# A minibinder against a DUF309 protein, one variant at a time

A tryptophan lies on a helical face of the DUF309 domain-containing protein from Rhodobacterales, offering a broad aromatic ring among polar and charged neighbours. That face is the target of a 63-residue minibinder. All structures here are computer models, and the effects on binding are predicted from them rather than measured.

Target sequence: MSFPRPVAYIPGQTPRHPEGLFEALRATVRPGMSEGALADCDALRAGLYYLDEGLFWEAHEVLEPVWMACPPNSAARQVAQALIQIANARLKLRMGRRQAAARIAALAGRHVTEVRHAGGEAPLGQSLESLERRLEALRQDLR

Starting binder: MDVFERLRRRFAGLDPDLQREIDTAIERIRNWYNANDDELTDEEIFEIASAALEEIKARYRRR

In silico complex, binder last:
């Protein structure tokens, strides 16, 4: 499906999105989906697209159901959590809250460390290299 | 101690299935807080989150 591309929501700076704008994307996560199905769902695709396009609140919004669908203690849940916290840290940077961004980036780093220790190939189709690249780019922008 | 650690301590020692639901809910609240402009105090977060977590416990007991 094509993804909505609104003006990025930056709390305190831009108008809130209409209710339900992301509901169709969120609903692509269904109860009982396997990790392989989650890796191919439009919620995850949109979340990654929004991260790349600077729509960080929106990335979090569509990634949340993916995260909820991952089993507790799974590498997939750690991947989803890392992506959400990268989005949140970037959002805080856009809001001018560098100390909050740094704290959240450290949290994202702990989740990436958990993915590294799990030793899997690519949970949710996300290689460790791709996660580390996103985290390093965030760390560079926090300098 | 940060407020999310306080919540984990207050809602510890539960039945394993309930504990997993509670721990997930705490992390969901943290994710929401990290994405929000509202600068709630730790006490406001603790009270709002505690009420939501008590509701999860109450629902679990009805199963």
């Amino acid at each position: 499906m094509s993804f909505p591309r609104p003006v990025a929501y930056i709390p305190g700076q831009t108008p809130r999105h209409p209710e339900g704008l992301f509901e169709a994307l969120r609903a692509t996560v269904r109860p009982g989906m396997s990790e392989g199905a989650l890796a191919d769902c439009d919620a995850l695709r949109a979340g990654l697209y929004y991260l790349d396009e600077g729509l960080f609140w929106e990335a979090h919004e569509v990634l949340e159901p993916v995260w909820m669908a991952c089993p507790p203690n799974s590498a997939a849940r750690q991947v989803a959590q890392a992506l959400i916290q990268i989005a949140n840290a970037r959002l805080k940077l856009r809001m001018g809250r560098r100390q909050a961004a740094a704290r959240i980036a450290a949290l994202a780093g702990r989740h990436v460390t958990e993915v590294r220790h799990a030793g899997g190939e690519a949970p949710l189709g996300q290689s460790l290299e791709s996660l580390e690249r996103r985290l390093e780019a965030l760390r560079q922008d926090l300098r | 101690m940060d407020v999310f650690e306080r919540l984990r301590r207050r809602f510890a020692g539960l039945d394993p299935d309930l504990q997993r639901e509670i721990d997930t809910a705490i992390e969901r609240i943290r994710n929401w807080y990290n994405a929000n402009d509202d600068e709630l105090t730790d006490e406001e977060i603790f009270e709002i989150a505690s009420a939501a977590l008590e509701e999860i416990k109450a629902r679990y007991r009805r199963r």

The binder lays its second helix across the target's Trp67 and neighbouring Glu64, Gln85 and Asn88. The loop after that helix reaches the target's Lys92 and Arg97. Every mutation is in the binder, and each variant is made from and compared with the running best, initially the starting design.

## The second helix and an outlying loop

What does W32A/A35I do near the end of the second helix? The variant is predicted to bind worse and is set aside. Originally, binder Trp32 only grazes target His60, while binder Ala35 rests against it. The variant has no reliable placement on the target. Isoleucine may crowd a space suited to alanine, but its effect cannot be separated from the removal of the tryptophan.

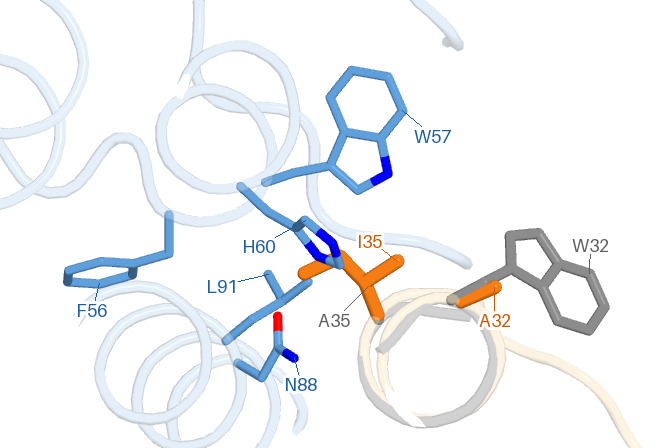
A35I and W32A are shown with old side chains in gray, new ones in orange, and target Phe56, Trp57, His60, Asn88 and Leu91 in blue. In every panel, a dashed line is a polar contact in that particular model; the text follows the consensus of the predictions, so the two can differ.

How does R20W/N31S, on the same helix, fare? It is predicted to destabilize the complex greatly, so the starting design stays. Binder Arg20 lies against target Pro72, and binder Asn31 touches target Ile84, hydrogen-bonds to Gln85 and makes a backbone hydrogen bond with Asn88. No dependable arrangement emerges after the change. Serine may be too short for that network, though the bulky tryptophan could also contribute.

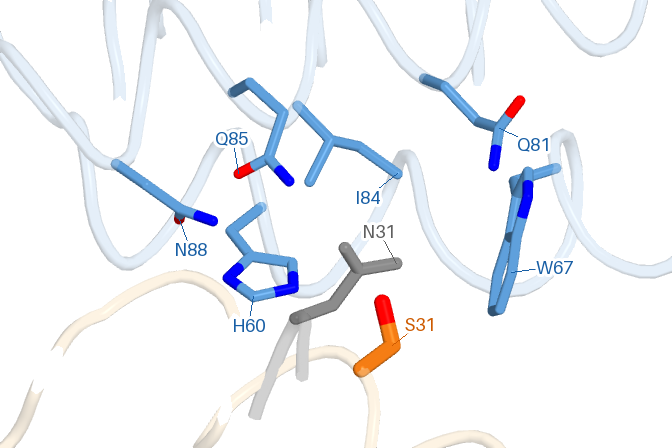
N31S is shown among target His60, Trp67, Gln81, Ile84, Gln85 and Asn88.

What about A12S, in the loop before the helix? Predicted binding is about the same, and the mutation is not kept. Neither alanine nor serine holds a steady contact with the target, which probably explains the indifference. A hydrogen bond appears elsewhere, between binder Glu27 and target Gln81, without evident benefit.

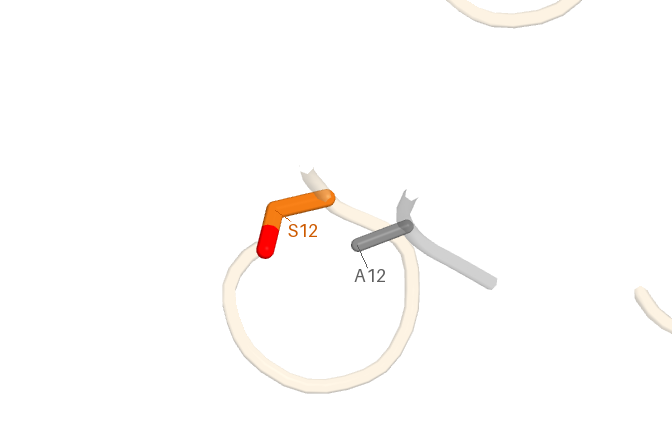
A12S is shown with no target residue close enough to draw.

What follows from Y33F/A35E at the helix's end? This variant is predicted to bind far worse and is dropped. Binder Tyr33 only brushes target Lys92 beforehand, and binder Ala35 sits against target His60. The new contacts cannot be modelled with confidence. A long, charged glutamate may fit badly in place of a methyl group, but the loss of the tyrosine hydroxyl is not tested separately.

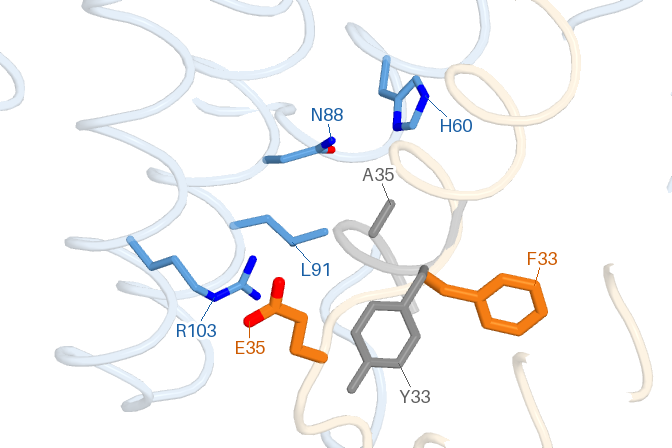
A35E and Y33F are laid onto the earlier design's pose, beside target His60, Asn88, Leu91 and Arg103.

What happens with W32R alone? It is predicted to stabilize the complex greatly, and the variant becomes the running best. Where tryptophan skimmed target His60, binder Arg32 forms a salt bridge with target Glu64. Binder Asp37 also gains a backbone hydrogen bond with target Arg97. A positive side chain near the glutamate seems to outweigh the like charges that come together, binder Arg32 near target Arg26 and binder Arg30 near target Arg110.

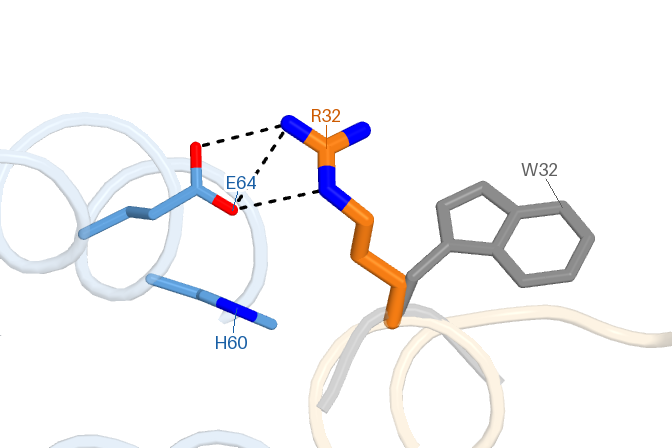
W32R is shown with target His60 and Glu64.

## Along the helix, from target Trp67 to Leu107

How does the middle of the helix respond to E27L? The variant is predicted to bind far worse and is not kept. In the running best, binder Glu27 lies against target Trp67 and hydrogen-bonds to Gln81. Leucine retains only the ring contact, and binder Arg20 loses its contact with target Pro72. A bulky nonpolar group may be ill suited to the polar surroundings of the ring.

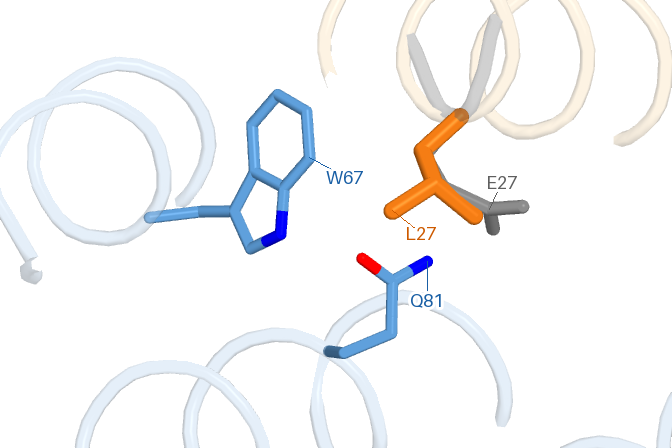
E27L is shown with target Trp67 and Gln81.

What is the effect of N34Y/A35E, two turns farther along? The pair is predicted to destabilize the complex severely and is discarded. Before the change, binder Asn34 hydrogen-bonds to target Gln85 and nestles against Asn88 and Ile104, while binder Ala35 lightly touches target Pro11, Trp57, His60, Asn88 and Leu91. The variant finds no convincing pose. Both new side chains are larger, so crowding is plausible, though neither can be singled out.

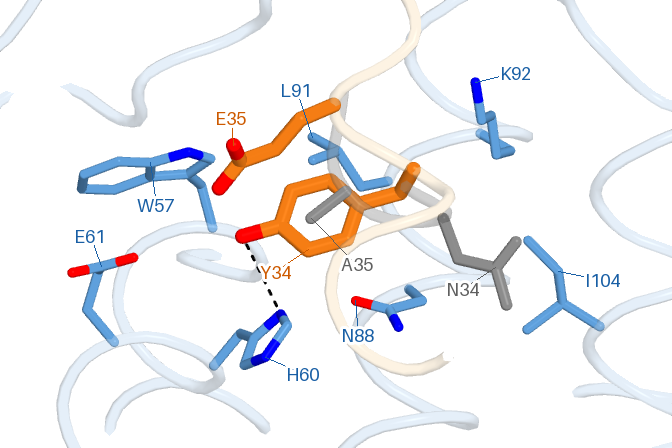
N34Y and A35E are shown among target residues including His60, Glu61, Asn88, Leu91 and Ile104.

Where does E27M leave the design? It is predicted to bind worse, so glutamate stays. Methionine keeps the contact with target Trp67 but gives up the hydrogen bond to Gln81, and binder Asp37 loses its backbone hydrogen bond with target Arg97. The penalty is smaller than for leucine, perhaps because an unbranched chain adapts more easily to a partly polar site.

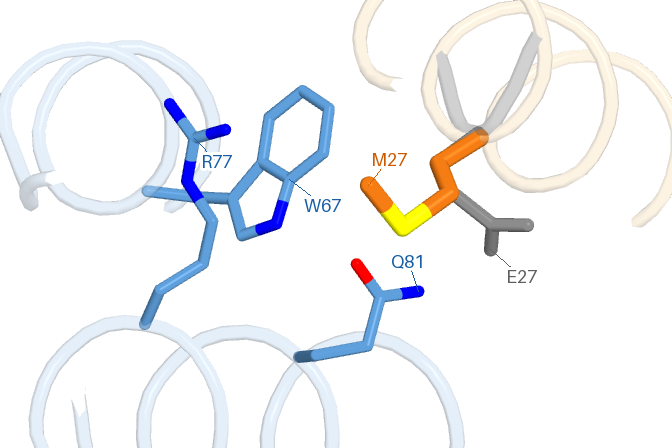
E27M is shown with target Trp67, Arg77 and Gln81.

What comes of E27S/R30Q, on neighbouring turns? This variant is predicted to bind better, and both mutations are carried forward. Binder Ser27 still touches target Trp67 without the hydrogen bond to Gln81, so that bond is dispensable here. Binder Gln30 keeps arginine's contact with target Leu107 while removing a positive charge near target Arg110, and binder Arg28 gains contact with target Met68. Reduced repulsion, a small polar residue beside the ring, or both could account for the gain.

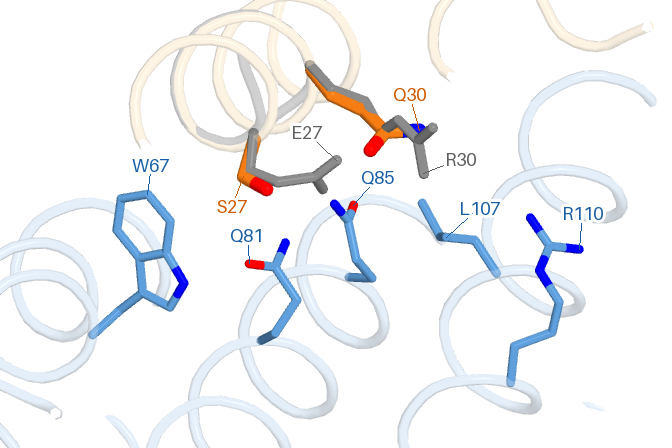
R30Q and E27S are shown with target Trp67, Gln81, Gln85, Leu107 and Arg110.

And if Q30D follows? The complex is predicted to be strongly destabilized, and glutamine is retained. Binder Gln30 rests on target Leu107, whereas aspartate only skims Gln85, Arg103 and Leu107. Packing is also lost between binder Arg28 and target Met68, and between binder Glu39 and target Arg97. An acid might look attractive near the target's arginines, but aspartate forms no salt bridge and is probably too short and polar to cover the leucine.

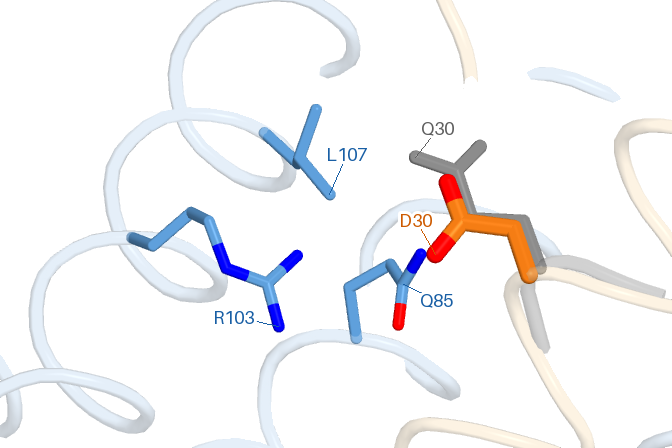
Q30D is shown with target Gln85, Arg103 and Leu107.

## The ends of the interface and the patch around target Glu64

What does R20V/N36S do, with one mutation early in the helix and one in the following loop? It is predicted to stabilize the complex and gives the new running best. Binder Val20 touches target Pro72 as arginine did, and binder Ser36 preserves the backbone hydrogen bond with target Lys92. Next door, binder Asp37 gains contact with target Gly12. Valine may suit the nonpolar proline, or serine may let the loop settle, but such similar contacts leave the cause open.

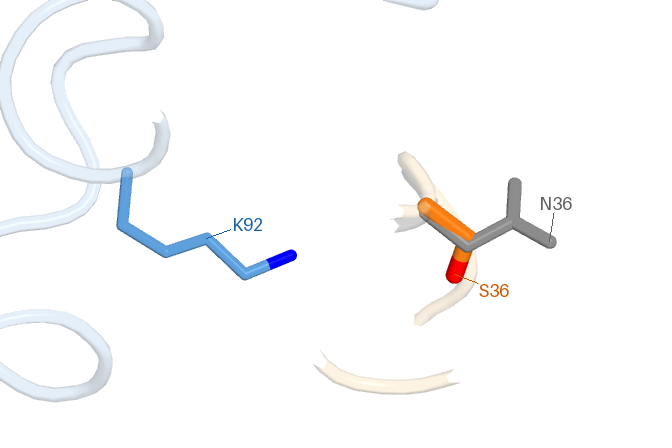
N36S is shown with target Lys92.

How does N31G/R32Q play out within the helix? The variant is predicted to bind far worse and is set aside. In the running best, binder Asn31 hydrogen-bonds to target Gln81 and Gln85 while keeping its contacts with Ile84 and Asn88, and binder Arg32 pairs with target Glu64. The variant cannot be placed reliably. Glycine removes the amide and tends to loosen helices, while glutamine removes the positive charge, so either could be costly.

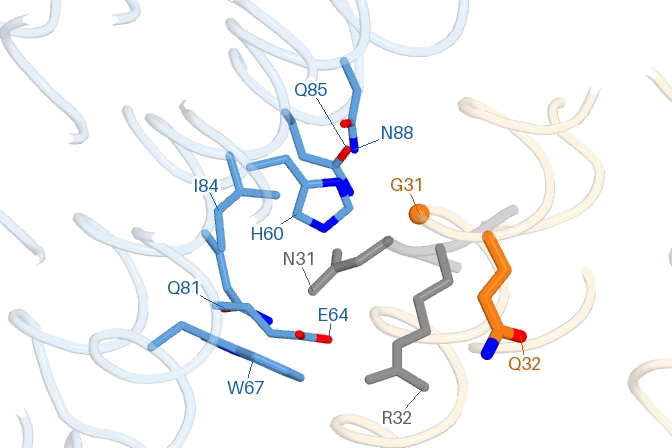
N31G and R32Q are shown among target residues including Glu64, Gln81, Ile84, Gln85 and Asn88.

What changes with R28Y, one turn earlier? Predicted binding stays about level, and arginine remains. Binder Arg28 forms a salt bridge with target Glu64 and lies against Trp67 and Met68. Tyrosine instead packs against target Glu64 and Trp67, while binder Arg32 picks up a salt bridge with target Glu61. The new contacts may offset the lost ones.

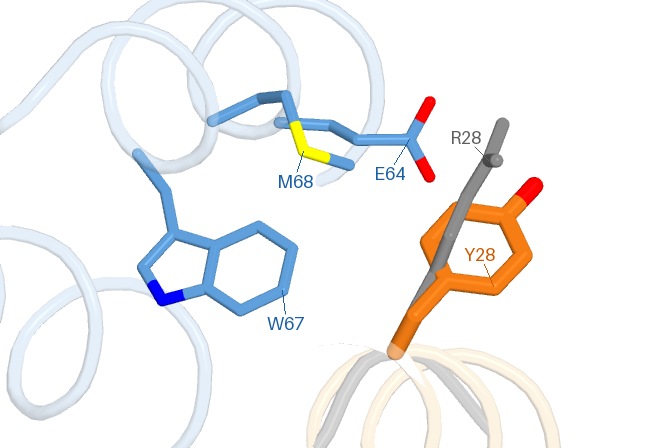
R28Y is shown with target Glu64, Trp67 and Met68.

How about R32K/E39Q, spanning helix and loop? The complex is predicted to be about as stable as before, and the pair is not adopted. Binder Lys32 only brushes target His60 and Glu64, without arginine's salt bridge. Binder Gln39 stays against target Arg97 but likewise loses its salt bridge. This suggests that the earlier gain at position 32 owes more to a nearby positive charge, or to removing tryptophan, than to one exact pairing.

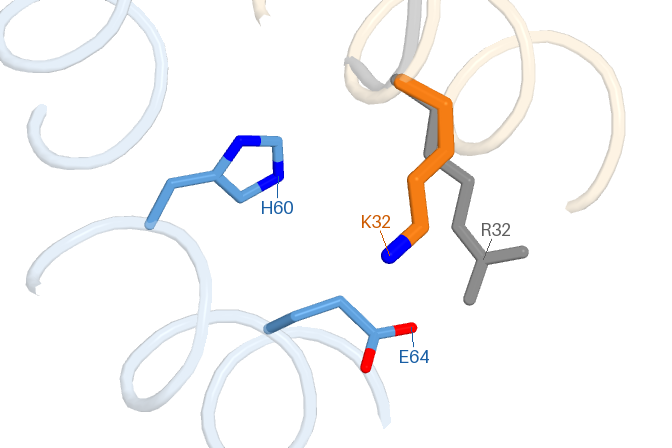
R32K is shown with target His60 and Glu64.

What does D37E do in the loop? The variant is predicted to bind about equally well, so the running best stands. Like aspartate, binder Glu37 touches target Pro11 and makes a backbone hydrogen bond with Arg97, although the contact with Gly12 goes. A bond involving the backbone may simply tolerate the extra methylene group.

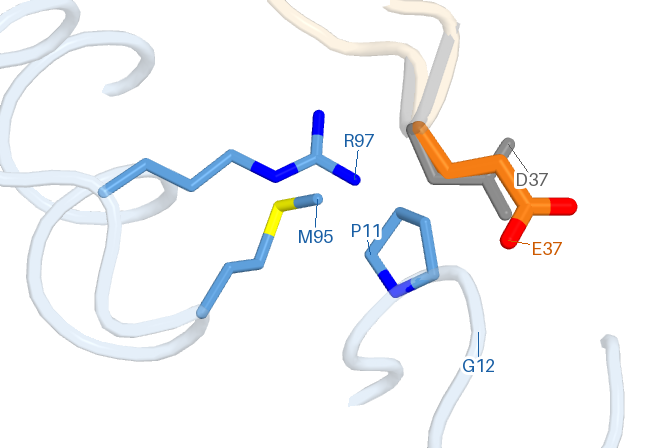
D37E is shown with target Pro11, Gly12, Met95 and Arg97.

Back on the helix, what results from R28K? Predicted stability is essentially unchanged, and the mutation is left behind. Binder Lys28 keeps the contact with target Trp67 but lacks arginine's salt bridge to Glu64 and its contact with Met68. Arginine, tyrosine and lysine all reach the tryptophan, which suggests that covering the ring matters more here than pairing charges.

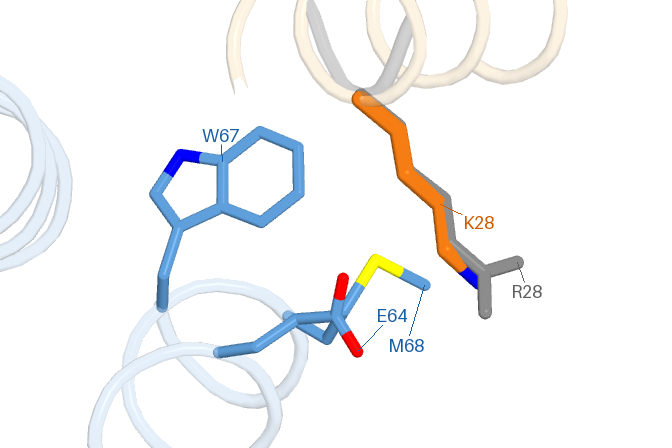
R28K is shown with target Glu64, Trp67 and Met68.

## The polar centre and its flanks

What is the outcome of D2N/N31D, near the amino terminus and in the second helix? The variant is predicted to bind far worse and is dropped. Binder Asp2 just grazes target Arg110, and asparagine there has no lasting contact. Binder Asp31 trades the hydrogen bonds to target Gln81 and Gln85 for bonds to His60 and Asn88, touching Trp67 and approaching the negative Glu64. Binder Thr24 also loses contact with target Trp67, as does binder Asp37 with target Gly12. Repulsion and a rearranged network at position 31 seem the likelier cause, though that mutation is not isolated.

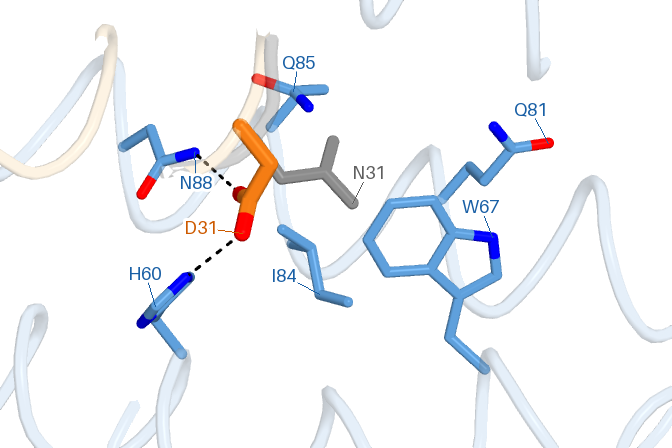
N31D is shown with target His60, Trp67, Gln81, Ile84, Gln85 and Asn88.

How do helix and loop take Q30I/E39W? The pair is predicted to destabilize the complex and is not kept. Binder Ile30 makes only glancing contact with target Gln85 and Leu107, where glutamine rested on the leucine. Binder Trp39 lies against target Arg97 without glutamate's salt bridge, and binder Ala35 loses its packing with target His60. Since the variant with Gln39 tolerates losing that bridge, the shape of either new side chain may be the problem.

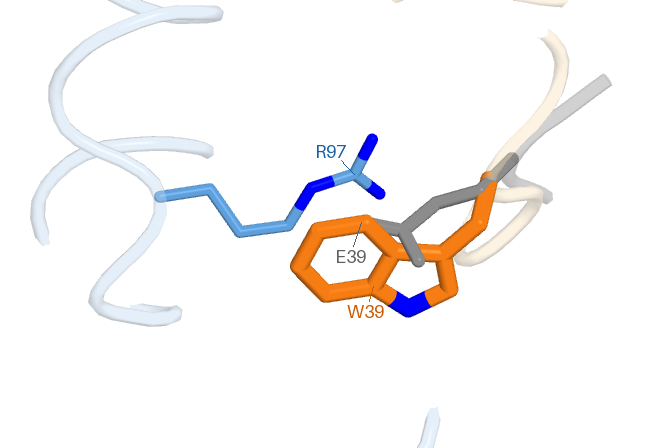
E39W is shown with target Arg97.

What happens with N31E/N34R, on adjacent helical turns? This variant is predicted to bind far worse, leaving the running best in place. Both binder asparagines hydrogen-bond to target Gln85, with Asn31 against target Ile84 and Asn34 against target Asn88 and Ile104. Their replacements yield no trustworthy pose. Longer, charged side chains probably fit poorly where compact neutral amides sat, but their separate effects are unknown.

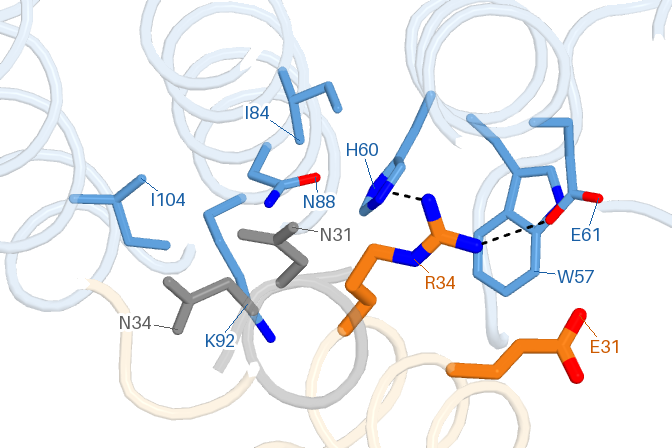
N34R and N31E are shown among target residues including His60, Glu61, Ile84, Asn88 and Ile104.

## The whole interface

The overall best design carries R20V/E27S/R30Q/W32R/N36S. It is predicted to bind far better than the starting design, and its interface is modelled with confidence.

Final binder: MDVFERLRRRFAGLDPDLQVEIDTAISRIQNRYNASDDELTDEEIFEIASAALEEIKARYRRR

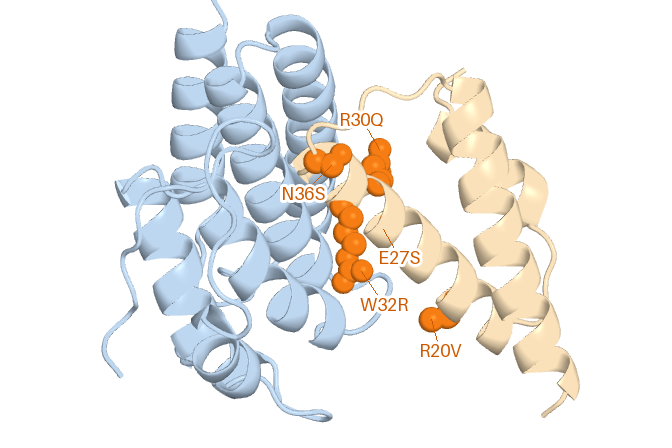
The whole final complex is shown with the target in pale blue, the binder in pale orange and the side chains that differ from the start as orange spheres.

The predictions favor a helix that presents compact neutral amides, Asn31 and Asn34, to the target's polar centre around Gln85 and Asn88, with a small Ala35 against target His60. Every variant that alters these positions is predicted to bind worse, although each changes two residues at once. The clearest gain from a single mutation comes from arginine at binder position 32, near target Glu64, and lysine appears acceptable there.

Around target Trp67, the models favor a polar residue such as serine at binder position 27 and a side chain long enough to reach the ring at 28. Binder Thr24, never varied, also touches the ring and hydrogen-bonds to target Arg77. Glutamine at binder position 30 covers target Leu107, and valine at 20 meets target Pro72. In the binder's loop, positions 36 and 37 make backbone hydrogen bonds with target Lys92 and Arg97, and modest side-chain changes at 37 and 39 appear tolerated.

The predictions argue against leucine or methionine at binder position 27 and aspartate at 30. With the caution due to paired mutations, they also argue against combining isoleucine at 30 with tryptophan at 39, shrinking Asn31 or making it acidic, and adding bulk or charge at 34 and 35.